The target is an ACT domain-containing protein from unclassified Candidatus Micrarchaeota: MKGVSSAVVEVLRDYNYLKPALRRGLVNYSALAREVKPKAEARLGRKVTLEAVVAALRRASPFFCRGPRSDLYSIVKACVLRLRNDMVCVHYKRTPELFLKLSNLEKRVNWEEAERMYVIQRTEEIGVVATRKFYKDLLALGGKGGELVLEASEKLALVTVVYPHEGTRTVGLSCLLASQFEELGVNIVLQFDSFSHLSFLIAEEDAPAIFERLSSLVREAVEKA

The starting design is an 83-residue minibinder: ELVIVTIIDIETGRRLSRFEAPAESVAFEPDDGRTLVEEADERVRNVLAPPYGGRRVLMVIAPPGATVTLVRPRKKPVDIEIR

Co-folded model of the target and the binder:
């Protein structure tokens, strides 16, 4: 027969957002229990007392809120931060002809000479992030009057966090990293994550502060290990 | 090992900020700021020249004790020791 503790642990899975507050002792267990009790009862198929739910929550909380944070620090301490300045970004109305022209332009990108071009195609829009060398070509692809260009930006930087492969399965990593930008009031123009490389496109003038903040986070994670 | 990331005001040659980082945890790509650096102590890993706070700065990744020489049009070269 399933017990109250087991049912409460199952219900707590819906409350991952409370882990930081539980760690700091900021949660009123009686208040939480009033919300958890009917959900636990539904899983048990029987009534339980509020006091039993409170006791189960107190017993489960140290284990519930502990594990993911230590895994997160072990990933962050091994991160590599890469910075590129002088990036540009162009967004277009999508047409198949435009995509073909972009594909031809991509053939001219010399990765060995540190040139980059990243293309993100959606049904209605194509976004391109690239080194400045290609900016004029990209604008020209939008037509003589720029009729296909939805937006064009320059003087951008690309900050990339390279994390260990285990990070692809570590809940909270991208949230932790992105939150550093918010704390500094830095807008993320475009963001993409692929194969353990999480890239943030930002205004170039914000890059030194973000790079320092992310480096500080890595150093903090090393110290906590 | 540790390296130091140093942020330098290009106009004045003054150090605006510095911070330590594990050597393998930081990198710039490309290494474009070297056009403003006459000397590259072989220990200097990366140099980048982004804007910052309404000015132009040089960001240098190097171990302590490395030196860079900042070169600017119509100004004396400035030797900067990474500390």
């Amino acid at each position: 027969m399933k017990g109250v503790s087991s049912a409460v642990v199952e219900v707590l899975r819906d409350y991952n957002y409370l882990k930081p507050a539980l760690r700091r002792g900021l949660v009123n267990y009686s208040a939480l229990a009033r919300e958890v009790k009917p959900k636990a009862e539904a899983r048990l198929g029987r009534k339980v007392t509020l006091e039993a739910v409170v006791a189960a929550l107190r017993r489960a909380s140290p284990f519930f809120c502990r594990g993911p944070r230590s895994d997160l620090y072990s990933i962050v301490k091994a991160c590599v931060l890469r910075l590129r300045n002088d990036m540009v970004c162009v967004h277009y109305k999508r047409t198949p002809e435009l995509f073909l022209k972009l594909s031809n332009l991509e053939k001219r990108v010399n990765w060995e000479e540190a040139e980059r071009m990243y293309v993100i195609q959606r049904t209605e829009e194509i976004g391109v992030v690239a080194t400045r060398k290609f900016y004029k070509d990209l604008l020209a692809l939008g037509g003589k009057g720029g009729e296909l260009v939805l937006e064009a930006s320059e003087k951008l930087a690309l900050v990339t966090v390279v994390y260990p492969h285990e990070g692809t399965r570590t809940v909270g990593l991208s949230c932790l990293l992105a939150s550093q930008f918010e704390e500094l009031g830095v807008n993320i123009v475009l963001q993409f994550d692929s194969f353990s490389h999480l890239s943030f496109l930002i205004a170039e003038e914000d890059a030194p502060a973000i790079f320092e903040r992310l480096s500080s986070l890595v150093r903090e994670a090393v110290e906590k290990a | 090992e540790l390296v130091i990331v140093t942020i330098i005001d290009i106009e004045t040659g003054r150090r605006l900020s510095r911070f330590e980082a594990p050597a393998e945890s930081v990198a710039f790509e490309p290494d474009d700021g070297r056009t403003l650096v006459e000397e590259a102590d072989e220990r200097v890993r990366n140099v980048l020249a982004p804007p910052y706070g309404g000015r132009r700065v040089l960001m240098v990744i190097a171990p302590p004790g490395a030196t860079v020489t900042l070169v600017r049009p119509r100004k004396k070269p400035v030797d900067i020791e990474i500390r």

The site combines a target strand with a neighboring helix. The binder's Ser25, Ala27 and Glu29 pair backbone to backbone with the strand at Leu81 and Leu83, while its Phe19, Val26, Phe28, Leu48 and Met59 cover a hydrophobic surface around target Leu83, Pro208 and Phe211. Charged target residues, including Arg84, Glu204 and Arg219, border this patch. All structures here are model-generated, and every effect on binding is predicted from them rather than measured.

The first variant combines the binder substitutions p.Glu20Tyr, p.Glu24Leu and p.Ser25Leu, and predicted affinity falls sharply. In the starting design, Glu20 uses its backbone to hydrogen-bond with target Arg219, Glu24 grazes target Val80, and Ser25 pairs with target Leu81. With all three replaced, the binder cannot be placed reliably, and no single substitution can be blamed. The starting design remains the running best.

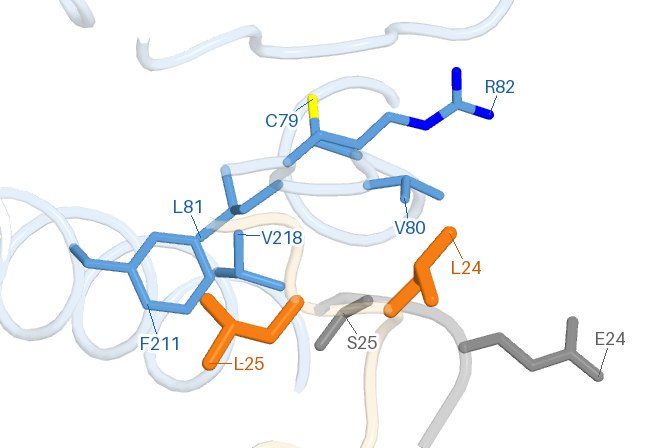
The substitutions p.Ser25Leu and p.Glu24Leu are laid onto the earlier pose near target Val80, Leu81 and Val218, with old side chains gray, new ones orange and target residues blue. Throughout, dashed lines are the polar contacts of just the one model drawn; a bond that most other predictions lack is treated as absent in the text.

With p.Glu24Pro, p.Pro50Ile and p.Pro51Ser, the modelled interaction gets much stronger. On the binder's fourth strand, Pro50 only skims target Asn85, Glu204 and Pro208, whereas Ile50 nestles against them. Ser51 keeps the contact with Glu204, and loop position 24 stays peripheral. The backbones of binder Ala49 and Gly53 gain hydrogen bonds to target Asn85 and Glu205, respectively, and binder Pro30 meets target Arg84. Fuller packing and a strand freed from proline's constraints plausibly help, though the substitutions are not separated. All three carry forward into the new running best.

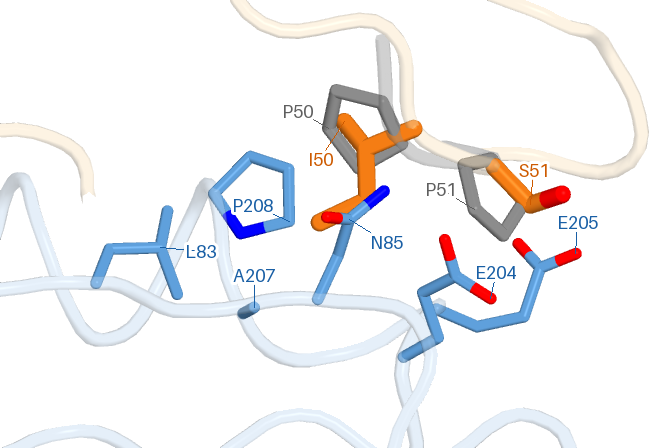
The substitutions p.Pro50Ile and p.Pro51Ser appear beside target Asn85, Glu204, Glu205 and Pro208.

A variant carrying p.Phe28Val, p.Ile50Met and p.Ser51Arg underperforms in silico by a wide margin. Met50 preserves isoleucine's contacts, but Val28, on the third strand, hardly reaches target Leu83 and Phe211, where phenylalanine rests. Arg51 gives up target Glu204 and brings its positive charge near target Lys155. Lost packing and charge repulsion could both contribute.

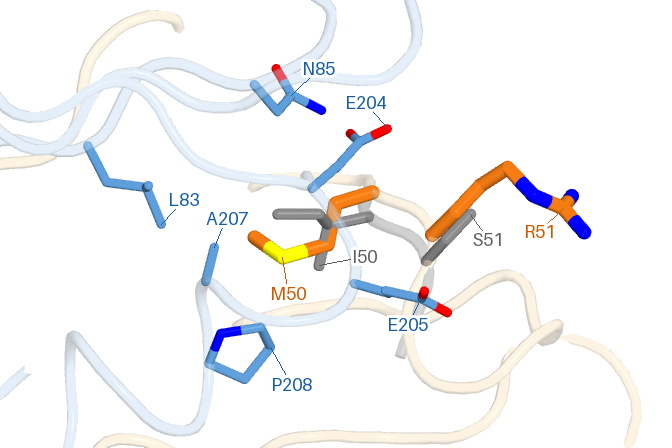
The substitutions p.Ile50Met and p.Ser51Arg are shown with target Asn85, Glu204 and Pro208.

After p.Tyr52His alone, predicted binding is reduced. Histidine still lies against target Pro208, as tyrosine does, and adds hydrogen bonding to target Glu205. Elsewhere, however, the salt bridges from binder Arg56 to target Glu204 and from binder Glu20 to target Arg219 disappear, the latter giving way to a backbone hydrogen bond. The local gains apparently fail to cover those losses, and Tyr52 stays.

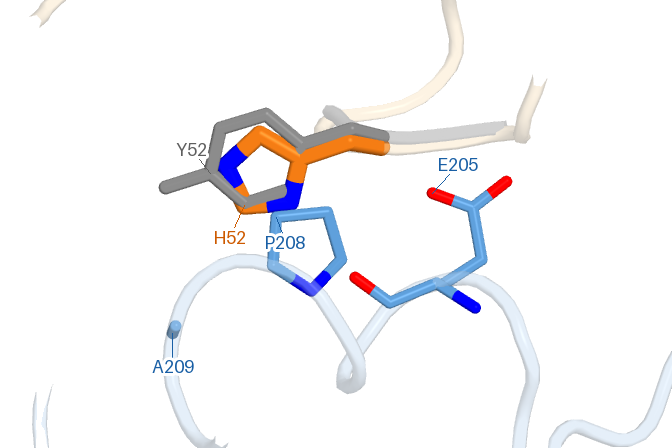
The substitution p.Tyr52His sits alongside target Glu205, Pro208 and Ala209.

Next comes p.Val26Trp, for which predicted affinity is far lower. Valine on the third strand contacts target Phe211, and tryptophan extends that reach to target Leu81 and Ser215. Binder Pro22 and Met59 also gain contacts, while Glu29 stops resting against target Arg82. These changes do not readily explain so large a drop, although the bulky ring may be hard to accommodate beside the paired strands.

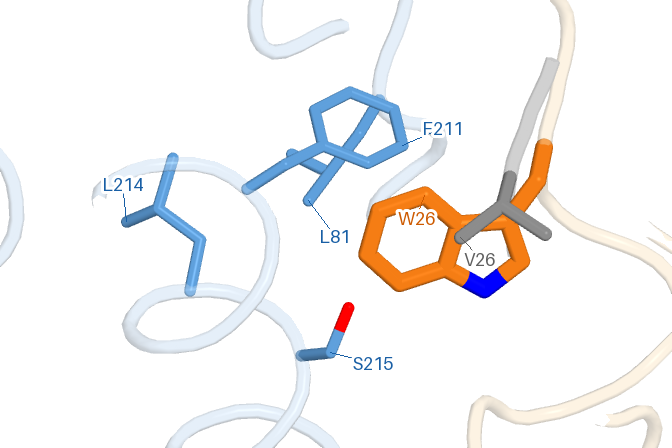
Target Leu81, Phe211, Leu214 and Ser215 are drawn around p.Val26Trp.

The substitution p.Ile50Ala makes the modelled interaction much weaker. Isoleucine's packing against target Asn85, Glu204 and Pro208 shrinks to a glancing contact with Asn85, and binder Arg56 loses its salt bridge to Glu204. Since alanine is also free of proline's backbone constraints, this suggests that position 50 needs enough side chain to fill the space.

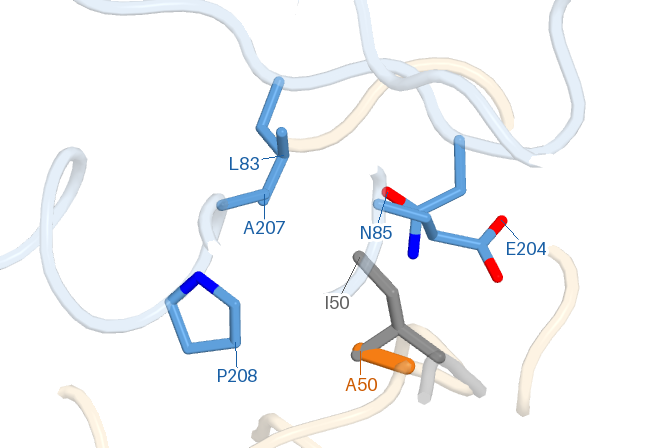
A close-up shows p.Ile50Ala with target Asn85, Glu204 and Pro208.

When p.Phe28Val, p.Pro30Ser and p.Ser51Arg come together, predicted affinity falls steeply. This time Val28 does reach target Leu83 and Phe211. Ser30 trades proline's contact with target Arg84 for hydrogen bonding to target Asn85, while Arg51 only brushes target Glu204 and Glu205. Binder Ala27 loses its backbone pairing with Leu83, and Gly53 its bond to Glu205. Disturbed strand pairing may outweigh the new polar contacts, but the responsible substitution is unclear.

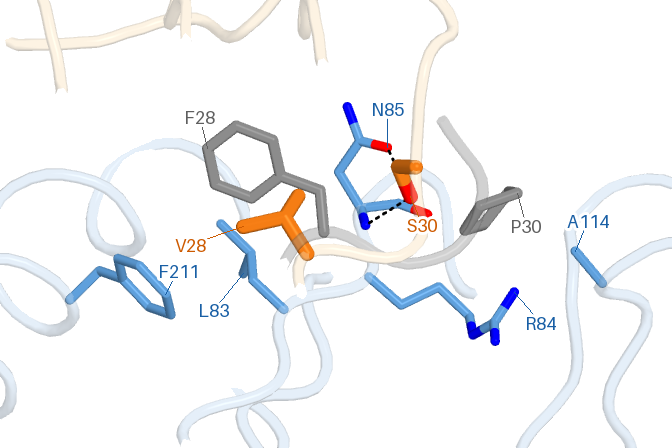
The substitutions p.Phe28Val and p.Pro30Ser appear with target Leu83, Arg84, Asn85 and Phe211.

The combination of p.Pro24Trp, p.Ile50Asn and p.Met59Phe leaves predicted binding greatly reduced. No dependable arrangement of the complex emerges, so only the old contacts offer clues. Asparagine puts a polar amide where Ile50 meets target Pro208, and phenylalanine puts a rigid ring where the fifth strand's flexible Met59 fits against target Leu83 and Pro208. Either could be costly, as could the tryptophan in the loop.

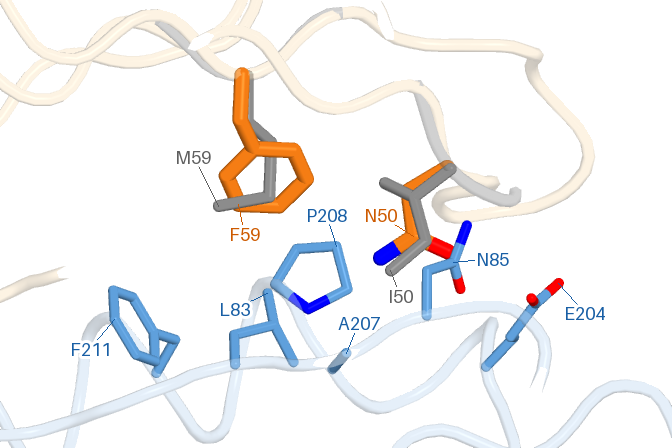
The substitutions p.Ile50Asn and p.Met59Phe are shown among target Leu83, Asn85, Pro208 and Phe211.

On its own, p.Phe28Ile heavily underperforms in silico. Phenylalanine lies against both Leu83 on the target strand and Phe211 on the target helix, while isoleucine makes no lasting contact with the target. Hydrophobicity alone seems insufficient here, and the reach and flat face of the ring probably matter.

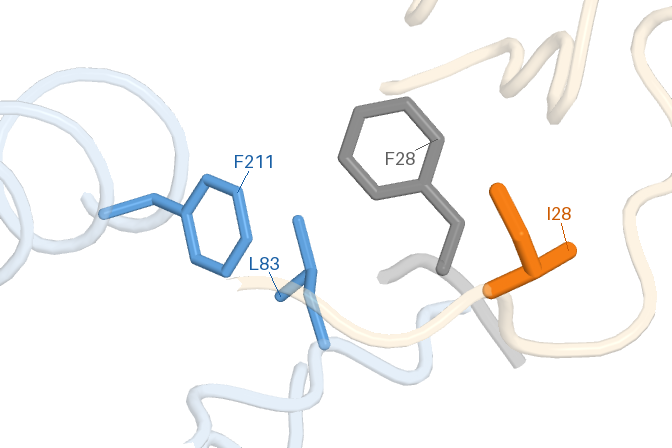
Target Leu83 and Phe211 accompany p.Phe28Ile.

With p.Leu48Arg, predicted affinity is much lower. Leucine on the fourth strand sits against target Leu83 and Asn85, and the arginine variant has no well-defined position on the target. A likely reason is the cost of burying a charged group, normally surrounded by water, against the nonpolar Leu83.

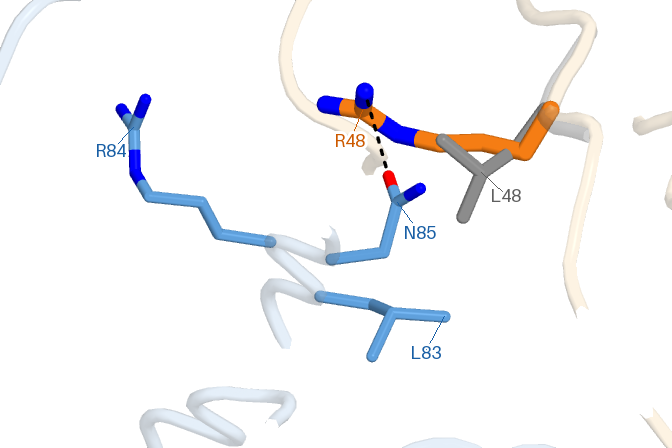
The substitution p.Leu48Arg is drawn beside target Leu83, Arg84 and Asn85.

On the second strand, p.Phe19His makes the modelled interaction far weaker. Phe19 lies along the target helix at Phe211, Glu212 and Ser215, and with histidine the binder's placement becomes uncertain. Histidine keeps a ring, but a smaller and more polar one, presumably a poorer partner for Phe211.

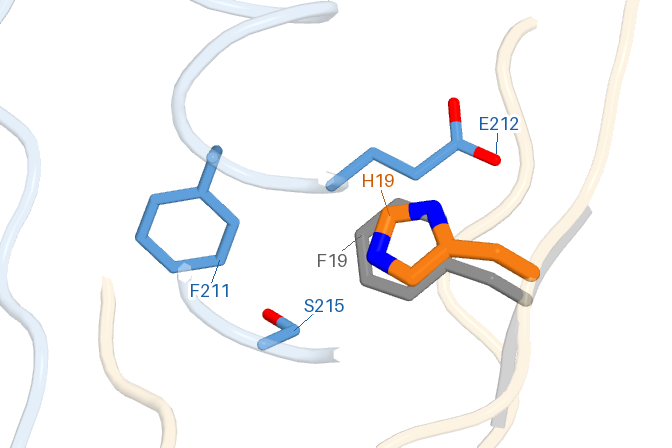
A close-up shows p.Phe19His with target Phe211, Glu212 and Ser215.

Now p.Phe28Val appears by itself, and predicted binding is sharply reduced. Valine holds no consistent target contact, and binder Ala27 and Glu29 lose their backbone pairing with target Leu83. New contacts from binder Met59 and Ile61 to target Phe211 suggest a shifted pose that does not compensate. This substitution is enough to cause a large loss, so it may account for much of the decline in both earlier variants that contain it.

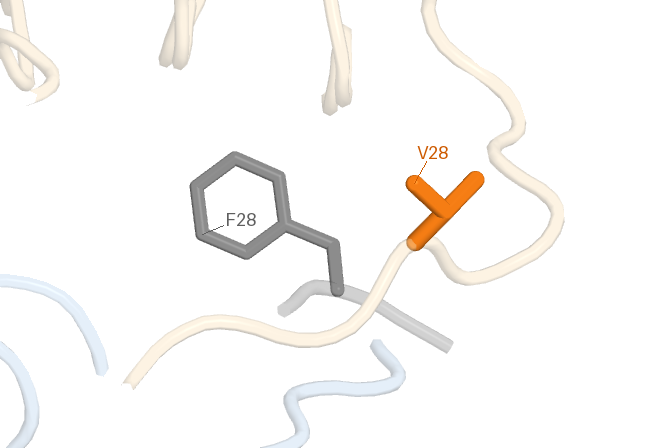
The substitution p.Phe28Val is shown with the old binder laid onto the new pose.

Together, p.Ile7Leu, p.Glu29Lys and p.Met59Val give far lower predicted affinity. In the running best, Ile7 lightly touches target Pro208, Met59 covers target Leu83 and Pro208, and Glu29 forms salt bridges with target Arg82 and Arg84. The variant yields no trustworthy pose. Reversing the charge beside those arginines and shortening the side chain at 59 are both plausible causes.

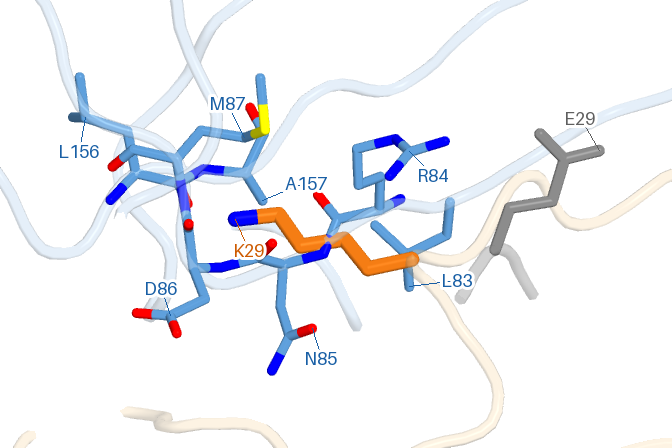
The substitution p.Glu29Lys is laid onto the earlier pose near target Leu83, Arg84 and Asn85.

For p.Ala49Val, p.Ser51Pro and p.Tyr52Ser, predicted affinity falls. Val49 gains packing against target Glu204 and Pro208 but lacks alanine's backbone hydrogen bond to target Asn85. Position 51 shifts from Glu204 to target Glu205, and Ser52 hydrogen-bonds to Glu205 instead of covering Pro208. Binder Ile50 also loses Asn85, and Glu20 its salt bridge to target Arg219. The fourth strand seems to exchange useful contacts for less useful ones, and none of these substitutions is kept.

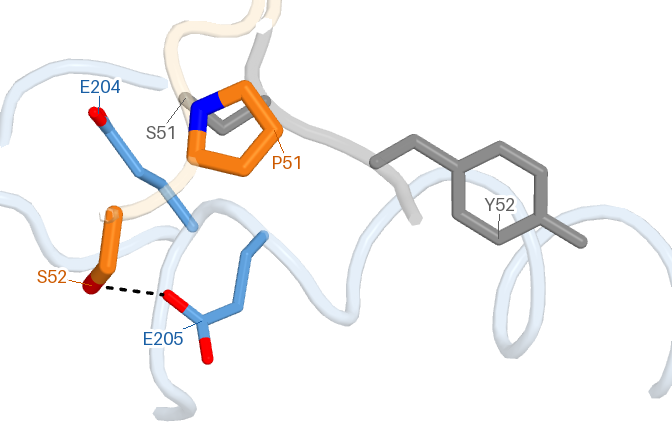
The substitutions p.Tyr52Ser and p.Ser51Pro appear near target Glu204 and Glu205, with the old binder laid onto the new pose.

The single substitution p.Glu29Ser greatly reduces predicted binding. Glutamate offers a negative charge to target Arg82 and Arg84 while its backbone pairs with target Leu83. Serine loses all of this and merely grazes target Asn85. Because serine could in principle make the same backbone bond, the salt bridges may help hold this end of the strand in place.

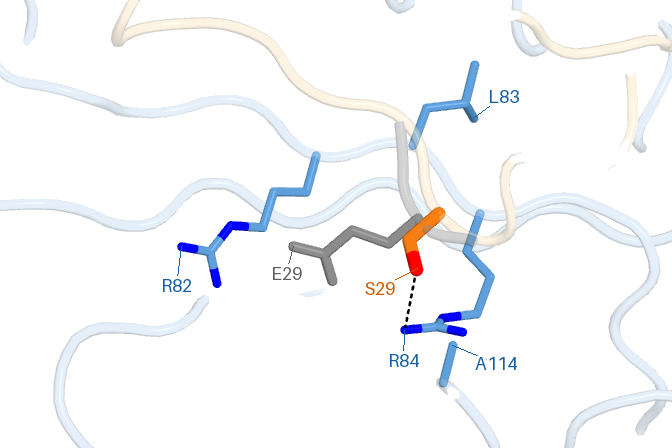
Target Arg82, Leu83, Arg84 and Ala114 are drawn around p.Glu29Ser.

With p.Pro24Ser, the variant outperforms the running best in silico by a wide margin and replaces it. Serine, like proline, makes only faint contact with target Val80, so the local contacts do not explain the gain. Farther away, binder Ser51 adds a hydrogen bond to target Glu204 and packing against Glu205, although binder Asp32 approaches the like-charged target Asp86. A more flexible loop may let the binder settle differently.

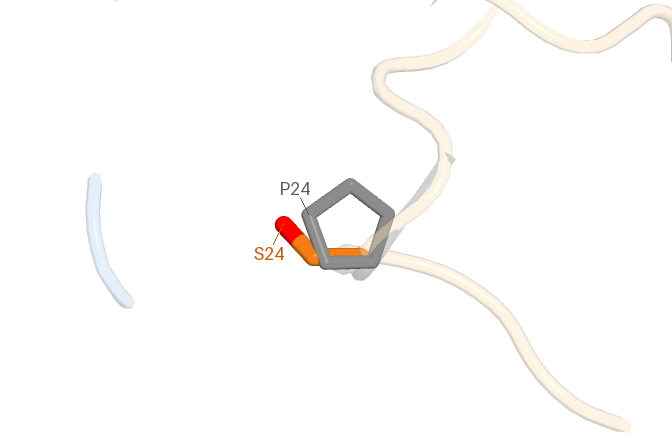
A close-up shows p.Pro24Ser, with no target residue near enough to be drawn.

The best design overall carries p.Glu24Ser, p.Pro50Ile and p.Pro51Ser, with a confidently modelled interface and much higher predicted affinity than the start: ELVIVTIIDIETGRRLSRFEAPASSVAFEPDDGRTLVEEADERVRNVLAISYGGRRVLMVIAPPGATVTLVRPRKKPVDIEIR

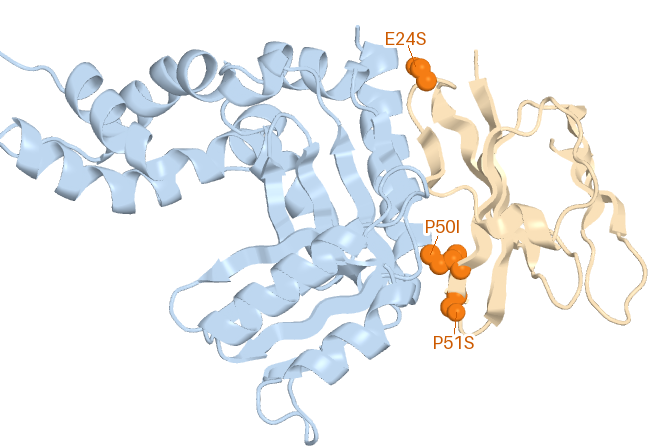
The whole final complex shows the target in pale blue and the binder in pale orange, with side chains that differ from the start as orange spheres.

Against this target, the predictions favor a binder that pairs its backbone with target Leu81 and Leu83 through positions 25, 27 and 29, then covers the adjacent hydrophobic patch with side chains of the right shape. Single substitutions support phenylalanine at 19 and 28, compact valine at 26, leucine at 48 and isoleucine at 50. Met59 also lies on the patch, though it changes only alongside other positions.

Around the rim, they favor glutamate at 29 facing the target's arginines, and tyrosine over histidine at 52 against target Pro208. Ser51 and Arg56 supply polar contacts to target Glu204, although neither is tested alone. At loop position 24, serine is preferred to proline despite scarcely meeting the target.

The predictions argue against shrinking 28 or 50, placing tryptophan at 26, bringing polarity or charge to 19 or 48, and removing the acid at 29. They favor preserving the strand pairing, salt bridges and close hydrophobic fit over adding new contacts at their expense.